Nanobody designs against Flavobacterium RegX3

The target was RegX3, an OmpR-family two-component response regulator from Flavobacterium, possibly represented here by a single domain. Its site combined a helical face with neighbouring loops. All structures and binding changes were computed, and none was checked by experiment.

Target sequence: MNTIPNLLIIENDTMTSDILSIILEREKFNLTIAKDGNEAISLVQKKPFDLILIAILIPPRSGLEVINYLSKNYPNIPIVALSNLADEEKTVEEAFQLGVSDFIAKPFNPNELLLRIKRLLKK

Starting nanobody: EVQLVESGGGLVQPGGSLRLSCAASGSIPRIINMAWYRQAPGKGRELVAGIQSNGFIIYADSVKGRFTISRDNAKNTLYLQMNSLRPEDTAVYYCAFKLQYSSTRELYTYWGQGTLVTVSS

Modelled complex:
């Protein structure tokens, strides 16, 4: 593997994105951060990504709407959803039906986060 | 309403130590994350250390091994022990709590007003 993976993080919460940045940059991933769904859609149109991390509840759009767009238009990019404690089991099921590859609950375990991301990148 | 009050800043010589405290008051709902940020003059605010409600701790590389974040859940108080201080650690230090209210699905981040740490000869 001679290329550094490019990850897109779609998260409006600065504290969460700061924590993710520290964890993922230590693993030598290239990170791009989108604070909302509109920014995310613009970014995926401009450059390639190897994996997307997305918060399910992001303003001004539902994360599910963004997931639907990404899975329809970029089906080969694995999507990992970051679920909130307030998320119901039904919302998680909807995200899987829309094509999410995996989930990570917040507050997240850094080792579990890395394991799940690396697994999806290695195929 | 939640209020965060930092204390423990001051002037210290290089190599010295300080312990910062951040006391949360008011009706405190579920705490999701707690963190220390800092902002040096003319620079953006940066994450120094964070602790999630599940116990996982993260440090910025610039402070790892010198700073220790900890908490006292009974007092809703966050601490930062800063050892081996360097002039580049000079900044206003802010605590931040990310909270979740049971009546909403939204998460809220509250910030303190900051405490100044100056590391100088």

Numbering runs sequentially along each chain, without an antibody scheme. The target's helices presented Met15, Asp18, Ile19, Ile22, Ile23, Arg26 and Pro110, while its loops supplied Asp13, Asn84 to Glu88, and Lys106 to Asn109. Every substitution was made in the nanobody, on the best design so far, called the template.

The first design put phenylalanine in place of Gln52 and histidine in place of Phe56, both in CDR2, and was far less likely to bind, by the model. Gln52 had hydrogen-bonded to the backbone of target Phe108, and Phe56 had rested against target Asn109 and Pro110. No reliable pose emerged, and neither substitution could be blamed individually.

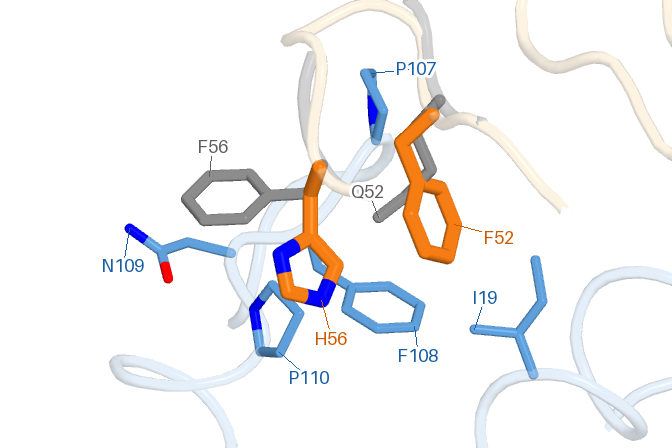
Phe52 and His56 are overlaid on the earlier pose near target Pro107 to Pro110, with old side chains gray, new ones orange and target residues blue. Throughout, dashed lines are the polar contacts of just the one model drawn; the text goes by what most predictions agree on, which may be fewer bonds.

With isoleucine in place of Asn33 in CDR1, predicted affinity increased. Asparagine had touched only target Met15, whereas isoleucine also reached Ile19, although binder Ala35 lost its packing on Met15. A hydrocarbon probably suited this oily patch better than an amide. This design became the template.

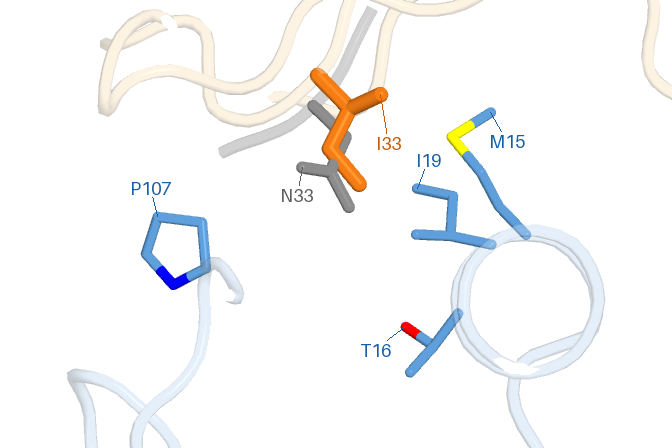
Isoleucine replaces Asn33 near target Met15 and Ile19.

Tyrosine in place of Ile32, also in CDR1, left predicted binding about the same. The ring lay against target Lys106 and Pro107, where isoleucine had made no lasting contact, but the added packing brought no clear benefit and the template stayed.

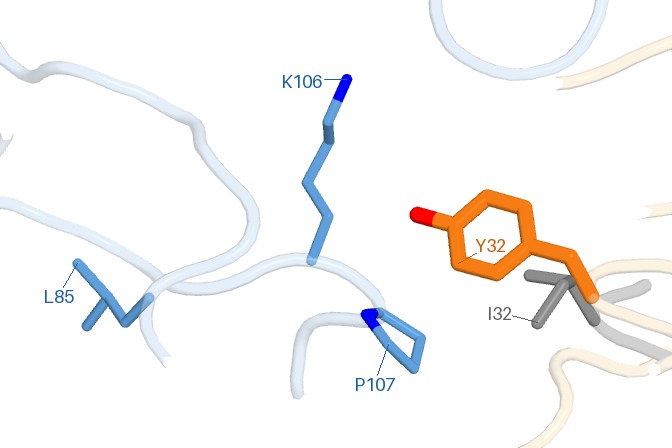
Tyrosine replaces Ile32 near target Lys106 and Pro107.

Phenylalanine in place of Tyr59 in CDR2 hardly altered predicted affinity. A hydrogen bond from this residue's backbone to target Arg26 disappeared, leaving only a glancing contact with Ile22, so the bond seemed dispensable.

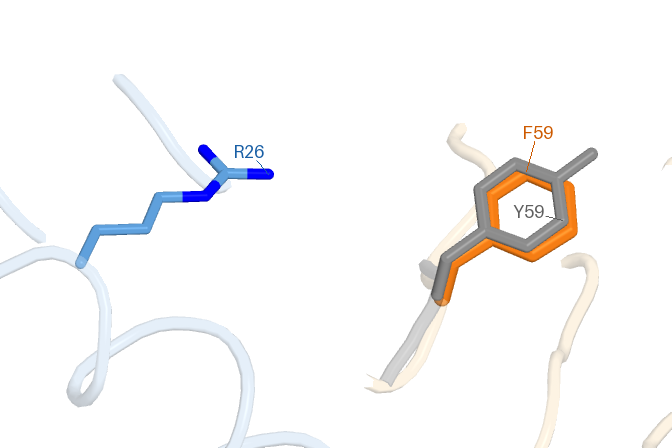
Phenylalanine replaces Tyr59 near target Arg26.

With asparagine in place of Arg30 in CDR1, predicted binding held steady. Arginine had merely brushed target Leu85, and asparagine found no regular partner, as might be expected at the rim of an interface.

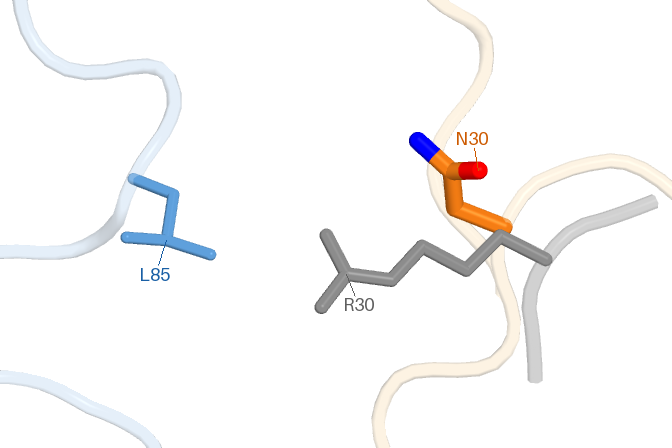
Asparagine replaces Arg30 near target Leu85.

Aspartate in place of Asn54 in CDR2 weakened predicted binding. Asparagine had packed against target Pro107 and hydrogen-bonded to the backbone of Pro107 and Phe108. Aspartate only grazed Phe108, and binder Phe56 lost touch with target Asn109. A carboxylate cannot donate hydrogen bonds to backbone carbonyls as an amide can, which probably explains the loss.

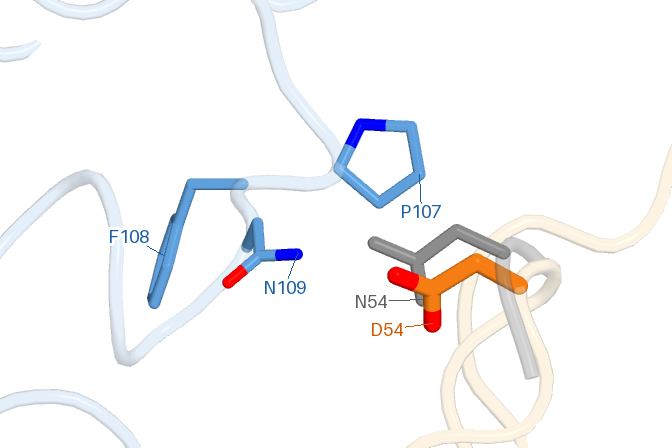
Aspartate replaces Asn54 near target Pro107 and Phe108.

When tryptophan stood in place of Ile58 in CDR2, predicted affinity fell sharply. Isoleucine had sat against target Ile22 and Ile23. The indole kept Ile23 and reached Ile19 and Pro110, but gave up Ile22. Its bulk may have disturbed the fit against the helix.

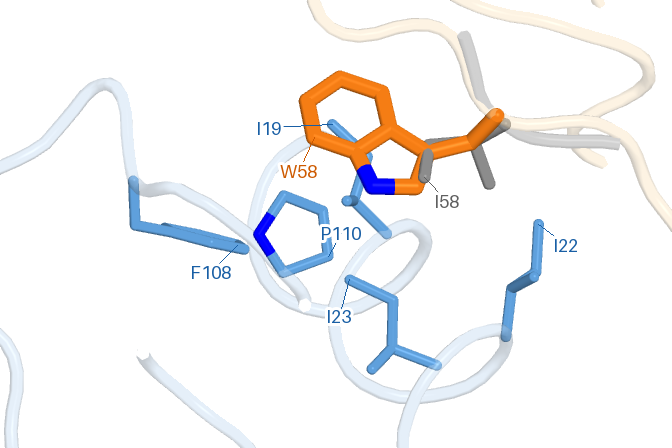
Tryptophan replaces Ile58 near target Ile19, Ile22, Ile23 and Pro110.

Valine in place of Gln100 in CDR3 made little difference to predicted binding. Glutamine's faint contacts with target Leu85 and Ala86 vanished, while framework Tyr37 picked up target Met15. The glutamine had apparently contributed little, and the template was unchanged.

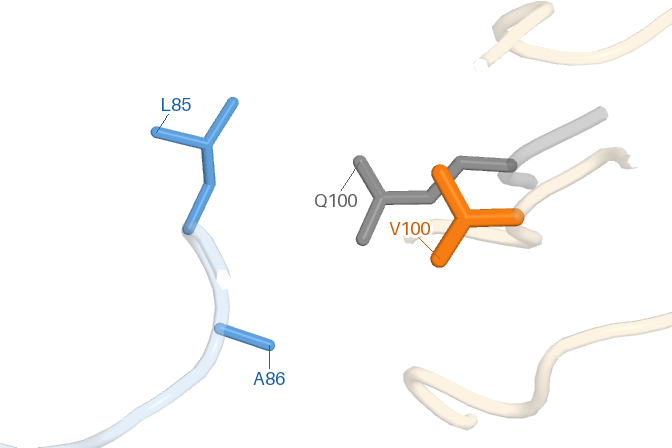
Valine replaces Gln100 near target Leu85 and Ala86.

A design with lysine in place of Tyr59 was about as likely to bind, by the model. The backbone bond to target Arg26 was lost again, while binder Lys64 no longer lay near that like charge and binder Ile58 reached target Ile19. Position 59 seemed tolerant of quite different side chains.

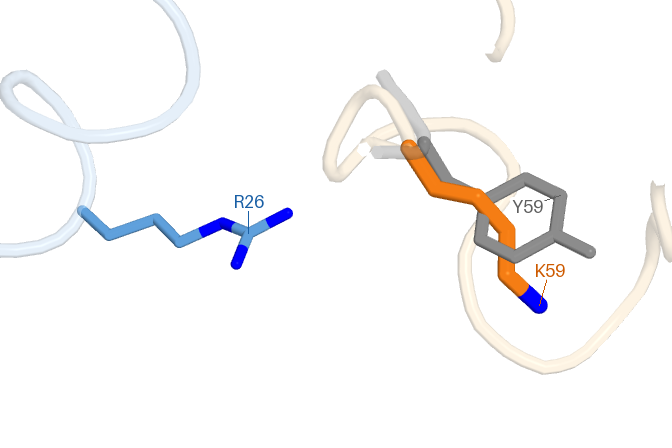
Lysine replaces Tyr59 near target Arg26.

Arginine in place of Phe56, together with alanine in place of Lys98 in CDR3, made predicted binding much weaker. The pair removed the ring beside target Pro110 and a lysine that had packed on target Met15 and formed a salt bridge with Asp13. The model found no dependable pose, and the two effects could not be separated.

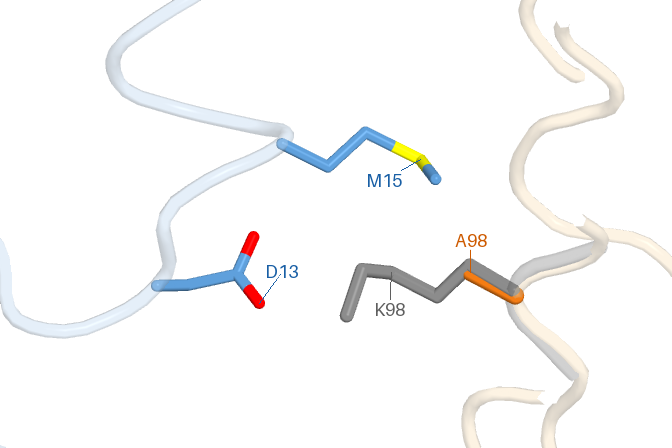
Alanine in place of Lys98 is overlaid on the earlier pose near target Asp13 and Met15.

Tyrosine in place of Ile32, combined with glutamate in place of Gln100, raised predicted affinity. Tyr32 again covered target Lys106 and Pro107, and now hydrogen-bonded to Thr16. Binder Tyr37 gained target Met15, and binder Ile58 traded target Ile23 for Ile19. Since the tyrosine alone had been neutral, the glutamate seemed to matter, yet it made no persistent contact and was never tested alone. Both substitutions entered the template.

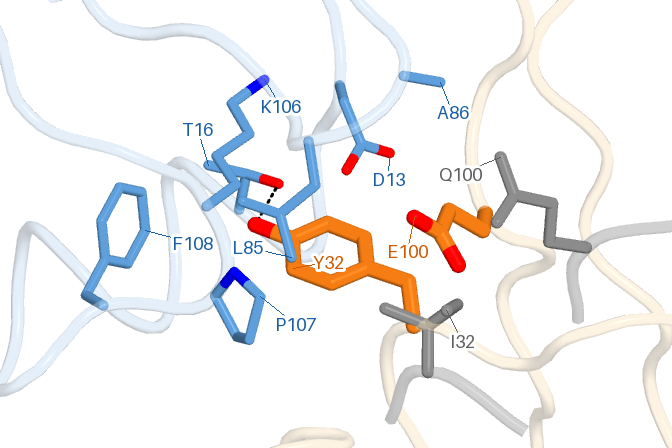
Tyrosine replaces Ile32 and glutamate replaces Gln100, with target Thr16, Leu85, Ala86, Lys106 and Pro107 nearby.

Methionine in place of Phe56 lowered predicted affinity. It kept target Pro110 but lost Asn109, while binder Tyr32 lost its hydrogen bond and binder Ile58 swapped target Ile19 for Ile23. A flat ring probably covered this surface better than a flexible chain.

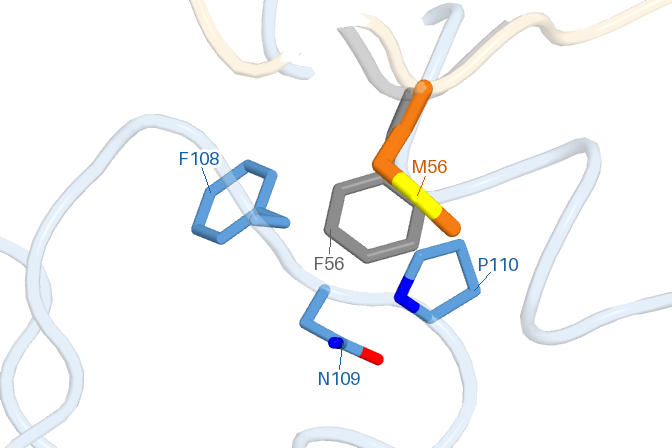
Methionine replaces Phe56 near target Asn109 and Pro110.

With tyrosine in place of Ala35 in CDR1, the nanobody was much less likely to bind, by the model. Alanine had scarcely reached target Met15, whereas tyrosine pressed against Met15 and Ile19. However, binder Tyr32 lost its bond to target Thr16, and binder Lys98 its packing on target Asp13. The ring may have crowded an already filled space.

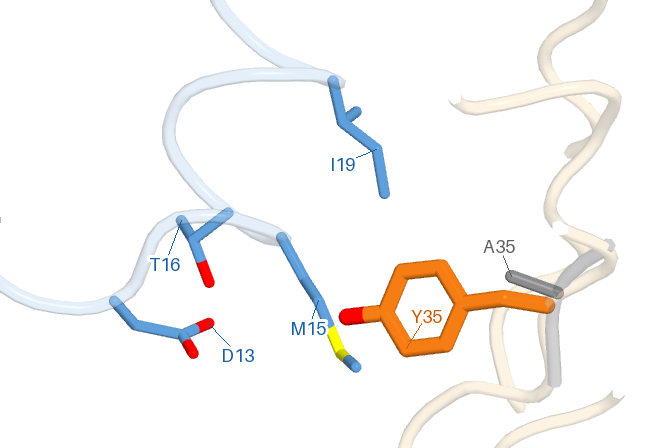
Tyrosine replaces Ala35 near target Met15 and Ile19.

Serine in place of Leu107 in CDR3 left predicted affinity essentially level. Leucine had leaned on target Asp13, and serine made no consistent contact, suggesting that this packing was worth little.

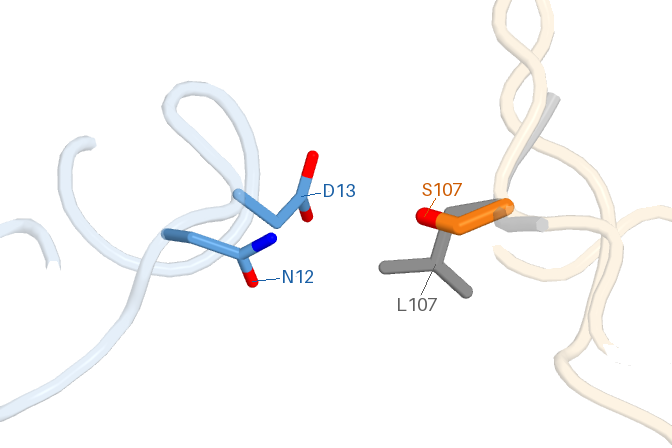
Serine replaces Leu107 near target Asn12 and Asp13.

Isoleucine in place of Leu107 produced no clear shift in predicted binding. It too lost target Asp13, supporting the same reading, and the template kept its leucine.

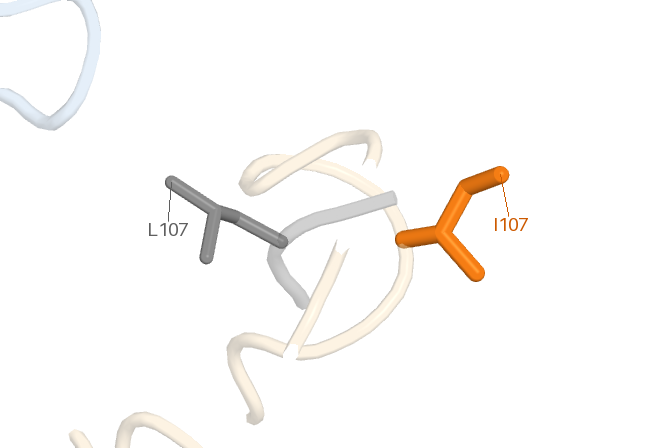
Isoleucine replaces Leu107, with the old binder overlaid on the new pose and no target residue close enough to draw.

With leucine in place of Lys98, predicted binding was stronger. Leucine retained the packing on target Asp13 and Met15 but gave up the salt bridge. Binder Tyr32 lost its bond to target Thr16, and binder Asn54 its bond to target Pro107. In exchange, target Asn84 gained packing from binder Tyr32 and hydrogen bonds from Glu100 and the backbone of Arg105. Leucine may have avoided the cost of burying a charge while letting CDR3 settle differently. This became the template.

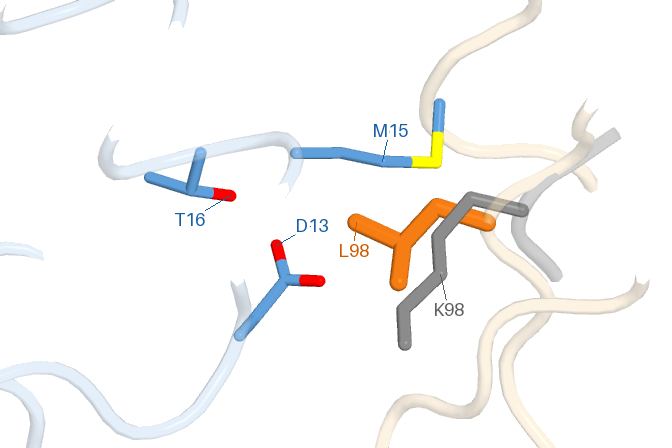
Leucine replaces Lys98 near target Asp13 and Met15.

Arginine in place of Leu107 decreased predicted affinity. In this template, leucine had packed on target Asn84. Arginine formed a salt bridge with target Glu11 but approached the positive Lys106, and binder Tyr32 and Arg105 lost contacts with Asn84. Since serine and isoleucine had been tolerated earlier, charge or length was the likelier problem.

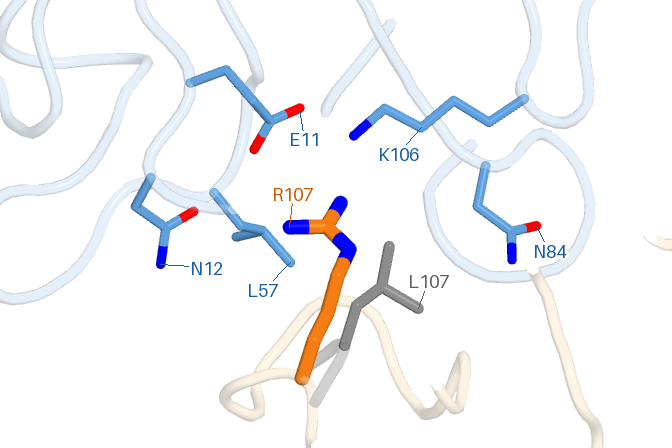
Arginine replaces Leu107 near target Glu11, Asn84 and Lys106.

The best design therefore carried Tyr32, Ile33, Leu98 and Glu100. Its modelled interface was confident, and its predicted binding was far stronger than that of the starting nanobody.

Final nanobody: EVQLVESGGGLVQPGGSLRLSCAASGSIPRIYIMAWYRQAPGKGRELVAGIQSNGFIIYADSVKGRFTISRDNAKNTLYLQMNSLRPEDTAVYYCAFLLEYSSTRELYTYWGQGTLVTVSS

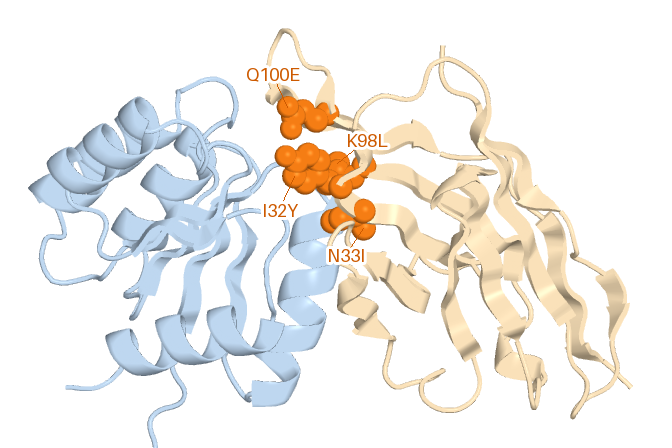
The final complex shows the target in pale blue and the nanobody in pale orange, with substituted side chains as orange spheres.

The predictions favored moderately sized hydrophobic side chains against the target's helix: binder Ile33 and Leu98 around Met15, and Leu47 and Ile58 against Ile19 and Ile22. Along target Pro107 to Pro110, they favored an amide at binder position 54 and an aromatic ring at 56, with Gln52 also bonding to the backbone. Binder Tyr32, Glu100 and Arg105 gathered around target Asn84. Binder Tyr37 bonded to target Asp18, Asp61 paired with Arg26, and Arg105 with Asp87 and Glu88, although those three binder residues were never varied.

Binder positions 30 and 59 tolerated the changes tried. The predictions argued against large rings at 35 and 58, a carboxylate at 54, methionine at 56 and arginine at 107. On this surface, a good fit appeared to count for more than extra bulk or an extra salt bridge.